The target is a bacterial SRPBCC family protein, whose residues appear here without a prefix: MATIIRQTTIDVTPAEAWAALEDFGAVHRRLAAGFVATCTLDAPEVRAITFVNGAAARERLVGVDHDARRLAYSVIESGLGFSHHNAAAQVVEQGERTVFVWTTDLLPDDLADAVAGLMDAGLAAIKATLEHQQPAQ

The starting antibody Fv has heavy (H:) and light (L:) chains, each numbered sequentially: VH: EVQLQQSGGELAKPGASVKMSCKSSGYILADFVTHWAKQAAGAGLEWIGYIDLEEDRIAYNAAFKGKATLAADKSSSTAYMAAAALTSEDSAVYYCARQRNKALAYWGQGTTLTVSS VL: DVLMTQAPLTLPVSLGDQASISCRSSQAVTNSNGKNFLEWYLQKPGQSPALLIYKASLRNSGVPDRFSGSGSGTDFTLKISRVEAEDLGVYYCFQSYYLPPTFGGGTKLEIK

All structures and outcomes here are computed, not measured, and real binding may differ.

H:D31 in CDR-H1 forms a salt bridge with R97, and H:Y106 in CDR-H3 hydrogen-bonds to E96. If we make H:D31S and H:Y106L, do we lose predicted affinity? Yes, it falls sharply, so the starting design remains the template, our best so far. Serine still hydrogen-bonds to R97 but lacks the charge, and leucine loses E96. Either loss could be responsible.

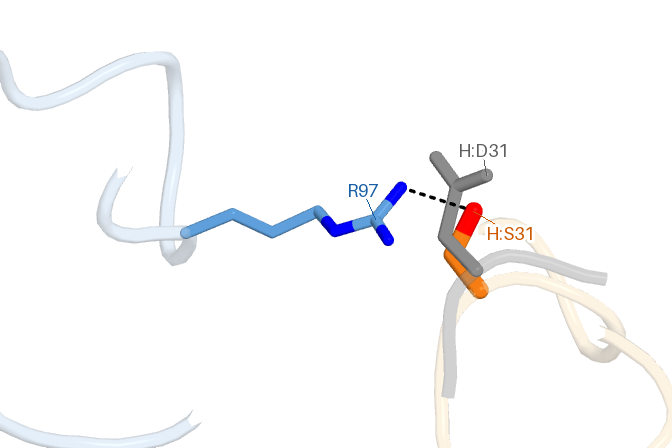
H:D31S beside R97, with the old side chain gray, the new one orange and the target blue. Throughout, dashed lines are the polar contacts of just the one model drawn; only those that persist from model to model count as bonds in the text.

L:Y97 in CDR-L3 rests against Q134. Predict the consequence of L:Y97I for target engagement. Probably weaker engagement, and the template stands. Isoleucine still touches Q134, so the contacts alone do not explain the drop.

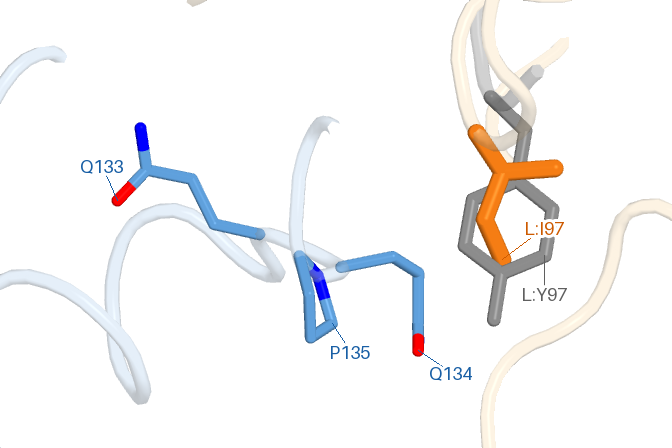
L:Y97I with Q133, Q134 and P135.

H:R98 in CDR-H3 forms a salt bridge with E96. Does H:R98Y help or hurt? It hurts badly in the model and is dropped. No reliable binding pose emerges, plausibly because neutral tyrosine cannot replace the charge pairing.

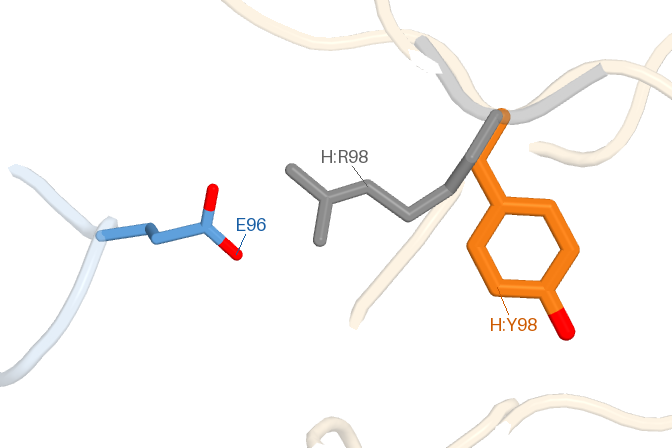
H:R98Y laid onto the earlier design's pose, near E96.

L:N31 in CDR-L1 only grazes Q133. If we make L:N31K, is affinity expected to fall? Yes, steeply, so asparagine stays. The model cannot place this variant with confidence. A long, charged side chain may fit poorly here or disturb the loop.

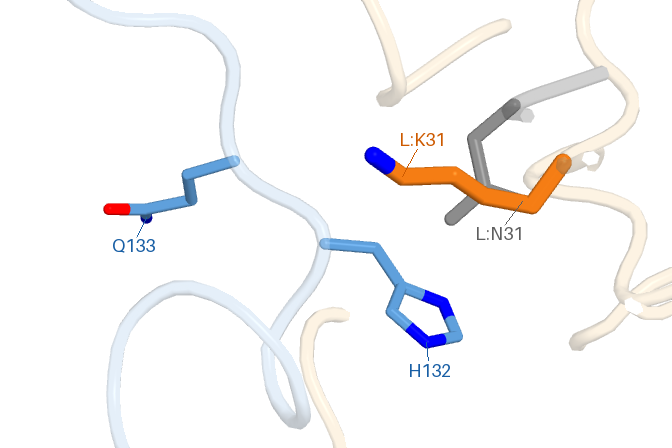
L:N31K with H132 and Q133.

H:N101 in CDR-H3 touches V12 and hydrogen-bonds to D11 and the T13 backbone, while L:S32 in CDR-L1 hydrogen-bonds to Q133. Predict the consequence of H:N101Y with L:S32G. Probably no change in engagement, and neither is adopted. Tyrosine keeps the backbone bond to D11 and lies against V12 and T13, while glycine gives up the Q133 bond. Gains and losses may cancel.

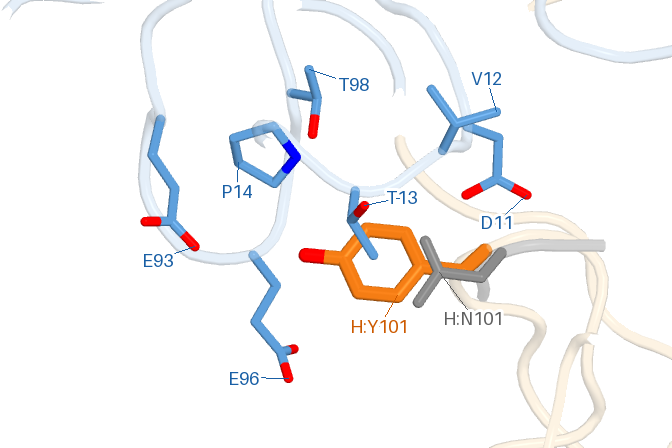
H:N101Y with D11, V12, T13, P14, E93, E96 and T98.

H:K102 in CDR-H3 leans on D11 and bonds to it through its own backbone; L:L58 in CDR-L2 has no lasting target contact. Do H:K102M and L:L58M help or hurt? They help, by prediction, and both enter the template. H:M102 keeps the D11 contacts and reaches E131, while H:E54 and H:E55 settle against T9 and K127. L:M58 makes no lasting contact, so added packing at H:102 is the likelier cause, though it is not isolated.

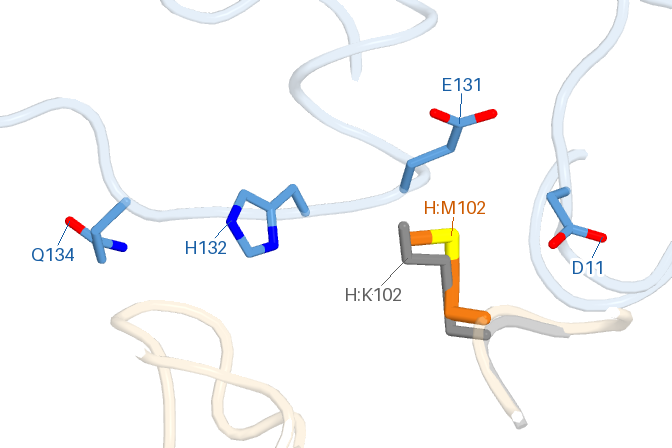
H:K102M with D11, E131, H132 and Q134.

L:F37 in CDR-L1 sits against H132. If we make L:F37W, do we lose predicted affinity? No, it is kept, and the template is unchanged. The larger ring touches E131 instead of H132, apparently an even trade.

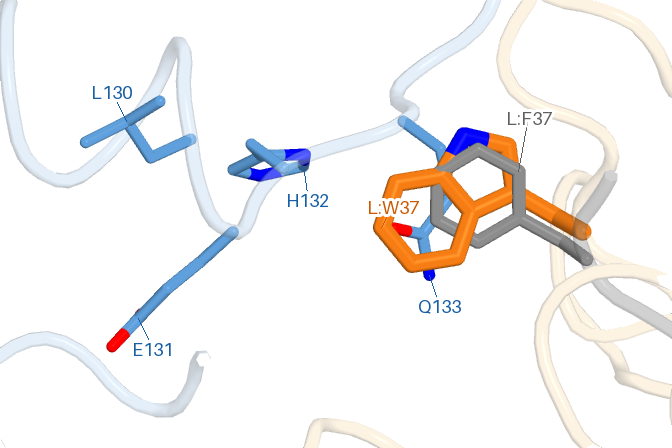
L:F37W with L130, E131, H132 and Q133.

H:N101 bonds to D11 through its backbone, and L:Y97 rests on Q134. Predict the consequence of H:N101G with L:Y97E. Probably much weaker engagement, and both are discarded. The model finds no dependable pose. Glycine may loosen CDR-H3, and glutamate replaces a ring with a charge, but their effects cannot be separated.

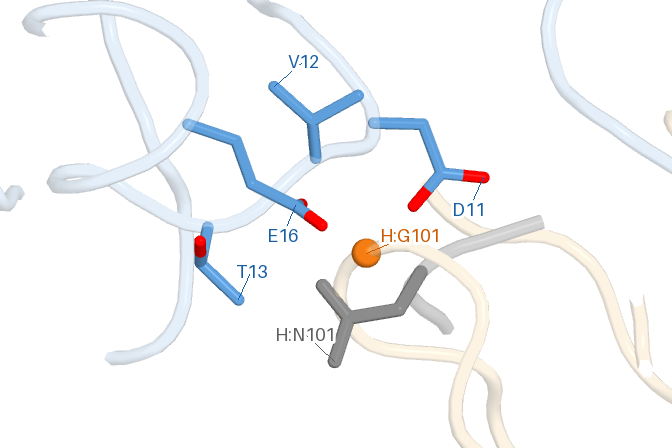
H:N101G with D11, V12, T13 and E16.

L:F37 touches H132, and L:K55 in CDR-L2 forms a salt bridge with E16. Does combining L:F37W with L:K55R help or hurt? It helps in the model, and both join the template. Tryptophan now spans E131 and H132. Arginine keeps the E16 bridge and L:K35 adds another, although H:E54 stops packing against T9. Since tryptophan alone was neutral, the gain likely needs arginine, by itself or in partnership.

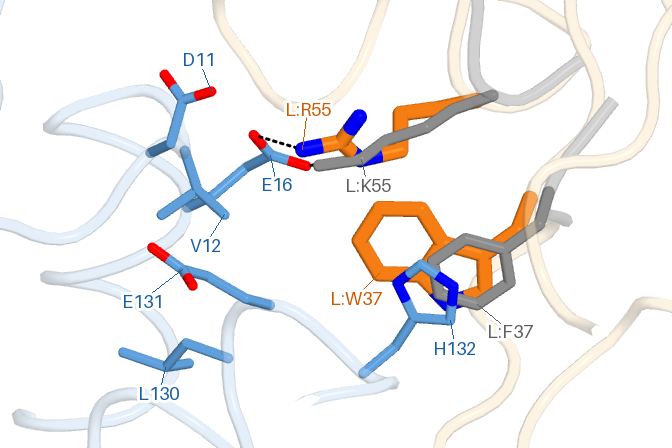
L:F37W and L:K55R with D11, V12, E16, L130, E131 and H132.

L:Y97 now lies against H132, while neighboring L:Y98 has no stable contact. If we make L:Y97W and L:Y98L, is affinity expected to fall? No, it holds about level, and the template keeps both tyrosines. Tryptophan preserves the H132 contact and leucine only brushes Q134, suggesting that another aromatic ring can serve at L:97.

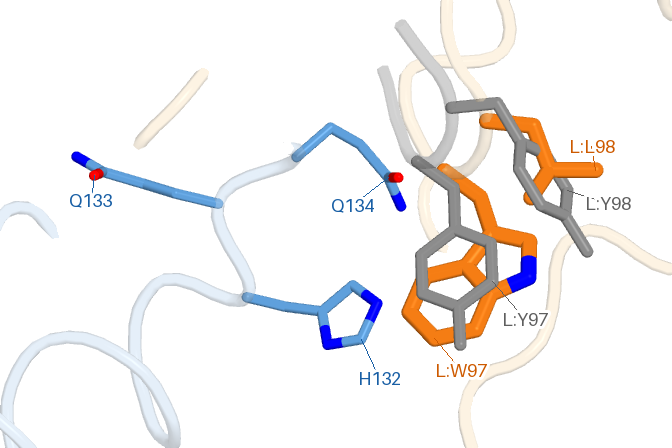
L:Y97W and L:Y98L with H132, Q133 and Q134.

H:F32 in CDR-H1 lies against E96 and R97, and L:Y97 against H132. Predict the consequence of H:F32R with L:Y97L. Probably weaker engagement, so neither is kept. Arginine pairs with E131 but sits near the like charge of K127. H:D31 and H:E54 lose their bridges to R97, the latter turning to K127, and leucine leaves H132. Both rings may help hold the interface in register.

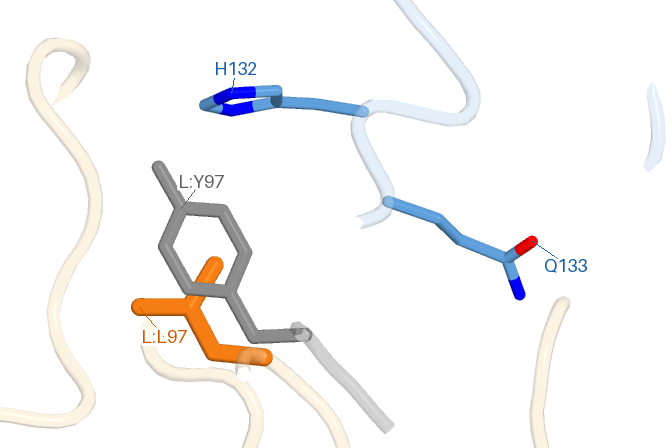
L:Y97L with H132 and Q133.

H:N101 hydrogen-bonds to D11 and the T13 backbone. Does H:N101Y alone help or hurt? It helps, by prediction, and becomes part of the template. The backbone bond to D11 survives, and the ring covers V12, T13 and P14. That broader packing seems to outweigh the lost T13 bond and a lost bond from L:S96 to Q133. H:R100 also trades its E96 salt bridge for a bond to that residue's backbone. Earlier, L:S32G or the older template may have masked the benefit.

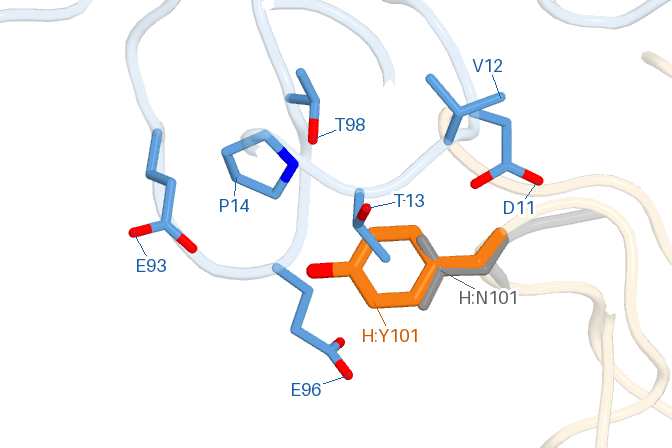
H:N101Y with D11, V12, T13, P14, E93, E96 and T98.

H:Q99 in CDR-H3 hydrogen-bonds to D11, and L:N31 now does so to H132. If we make H:Q99R and L:N31I, do we lose predicted affinity? Yes, a great deal, and the template stands. Arginine gains a salt bridge with D11, but isoleucine touches H132 without bonding, and L:N33 loses its hydrogen bonds to R29. A disturbed CDR-L1 would fit the earlier L:N31K result, though arginine may contribute.

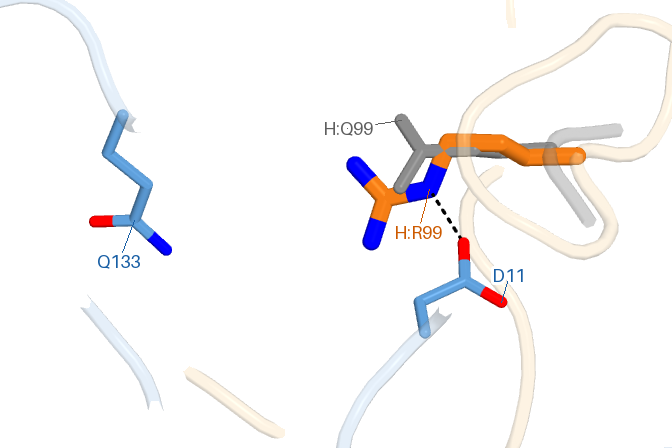
H:Q99R with D11 and Q133.

H:M102 bonds to D11 through its backbone and nestles against D11, E131 and Q133; L:Y98 skims Q134. Predict the consequence of H:M102R with L:Y98S. Probably no change in engagement, and neither is carried forward. Arginine keeps the D11 bonds and hydrogen-bonds to the E131 and H132 backbones, perhaps offsetting the lost packing. Serine makes no lasting contact.

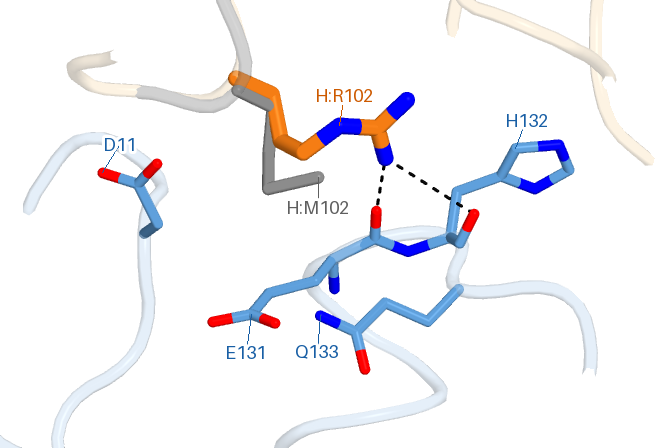
H:M102R with D11, E131, H132 and Q133.

H:E55 in CDR-H2 grazes K127, and H:M102 fits among D11, E131 and Q133. Do H:E55D and H:M102F help or hurt? They hurt greatly in the model and are dropped. The shorter aspartate leaves K127, and phenylalanine loses Q133 and the backbone-to-backbone bond with D11. L:N33 and L:Y97 also shed contacts, despite gains at E93 and E96. The rigid ring may push the partners askew, but neither swap is tested alone.

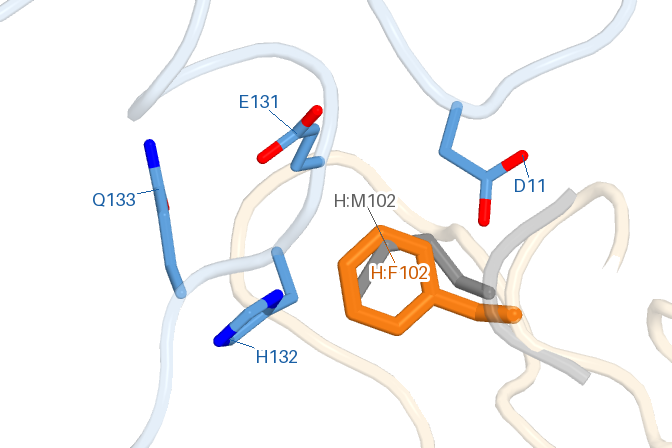
H:M102F with D11, E131, H132 and Q133.

The H:M102 side chain touches D11, E131 and Q133, while L:Y98 just reaches Q134. If we make H:M102G and L:Y98H, is affinity expected to fall? Yes, it falls, and the template is retained. Glycine keeps the backbone bonds to D11 but none of the packing, and histidine has no stable contact. Other pairs that replaced L:Y98 were tolerated, which points toward glycine.

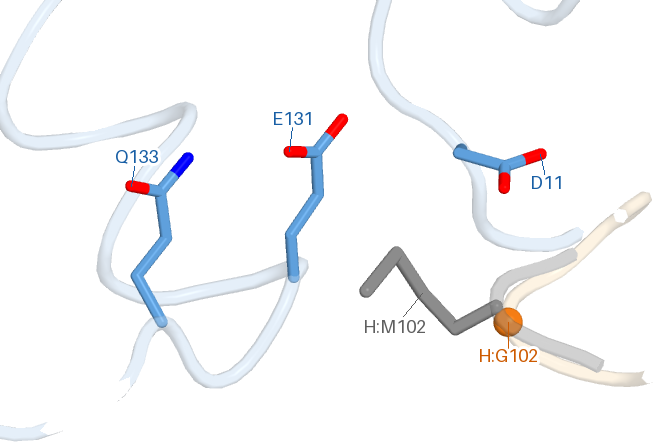
H:M102G with D11, E131 and Q133.

H:D31 pairs with R97, and H:Q99 hydrogen-bonds to D11. Predict the consequence of H:D31G with H:Q99I. Probably far weaker engagement, so both are set aside. Glycine loses R97, and nonpolar isoleucine cannot bond to D11. H:F32 also leaves E96 and R97, and H:E54 loses its T9 bond, suggesting that the two polar contacts together steady their neighbors.

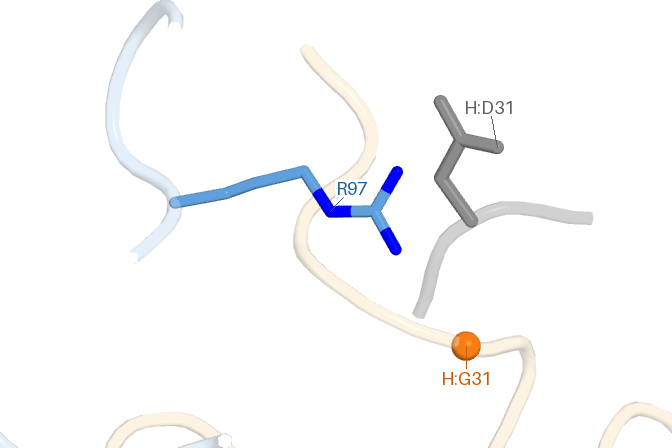
H:D31G beside R97.

The best design carries H:N101Y, H:K102M, L:F37W, L:K55R and L:L58M, and is predicted to bind far better than the start, with a confidently modelled interface: VH: EVQLQQSGGELAKPGASVKMSCKSSGYILADFVTHWAKQAAGAGLEWIGYIDLEEDRIAYNAAFKGKATLAADKSSSTAYMAAAALTSEDSAVYYCARQRYMALAYWGQGTTLTVSS VL: DVLMTQAPLTLPVSLGDQASISCRSSQAVTNSNGKNWLEWYLQKPGQSPALLIYRASMRNSGVPDRFSGSGSGTDFTLKISRVEAEDLGVYYCFQSYYLPPTFGGGTKLEIK

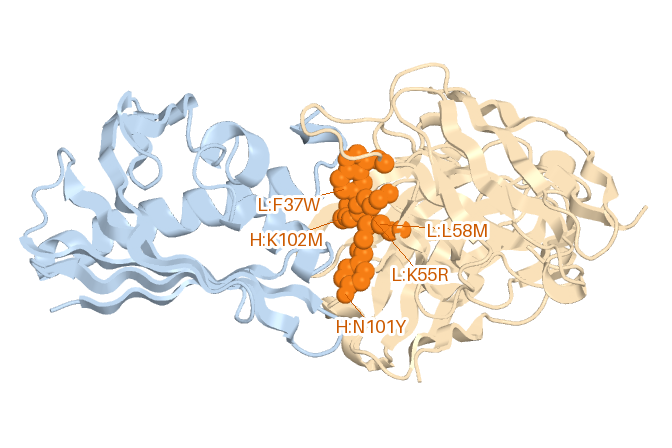
The final complex, with the target pale blue, the binder pale orange and the changed side chains as orange spheres.

The predictions favor a binder that matches this target's charges and packs closely around them. R97 takes acidic partners at H:D31 and H:E54, with the H:F32 ring alongside. E96 takes H:R98 and a hydrogen bond from H:Y106, and E16 takes the basic L:K35 and L:R55. D11 is held by H:Q99 and the backbone of H:101 and H:102.

For packing, the model favors tyrosine at H:101 across V12, T13 and P14, and a long, flexible side chain at H:102, either methionine or arginine, though not the starting lysine. Aromatic rings suit L:37 and L:97 near H132, while the small, polar L:N31 and L:N33 bond to H132 and R29. L:98 appears tolerant.

The clearest swaps to avoid are H:R98Y, L:N31K and L:Y97I, each predicted to weaken binding on its own. Evidence from paired swaps also argues against removing the H:D31 charge, replacing H:F32 or H:Q99, putting glycine at H:101 or H:102, or putting phenylalanine at H:102.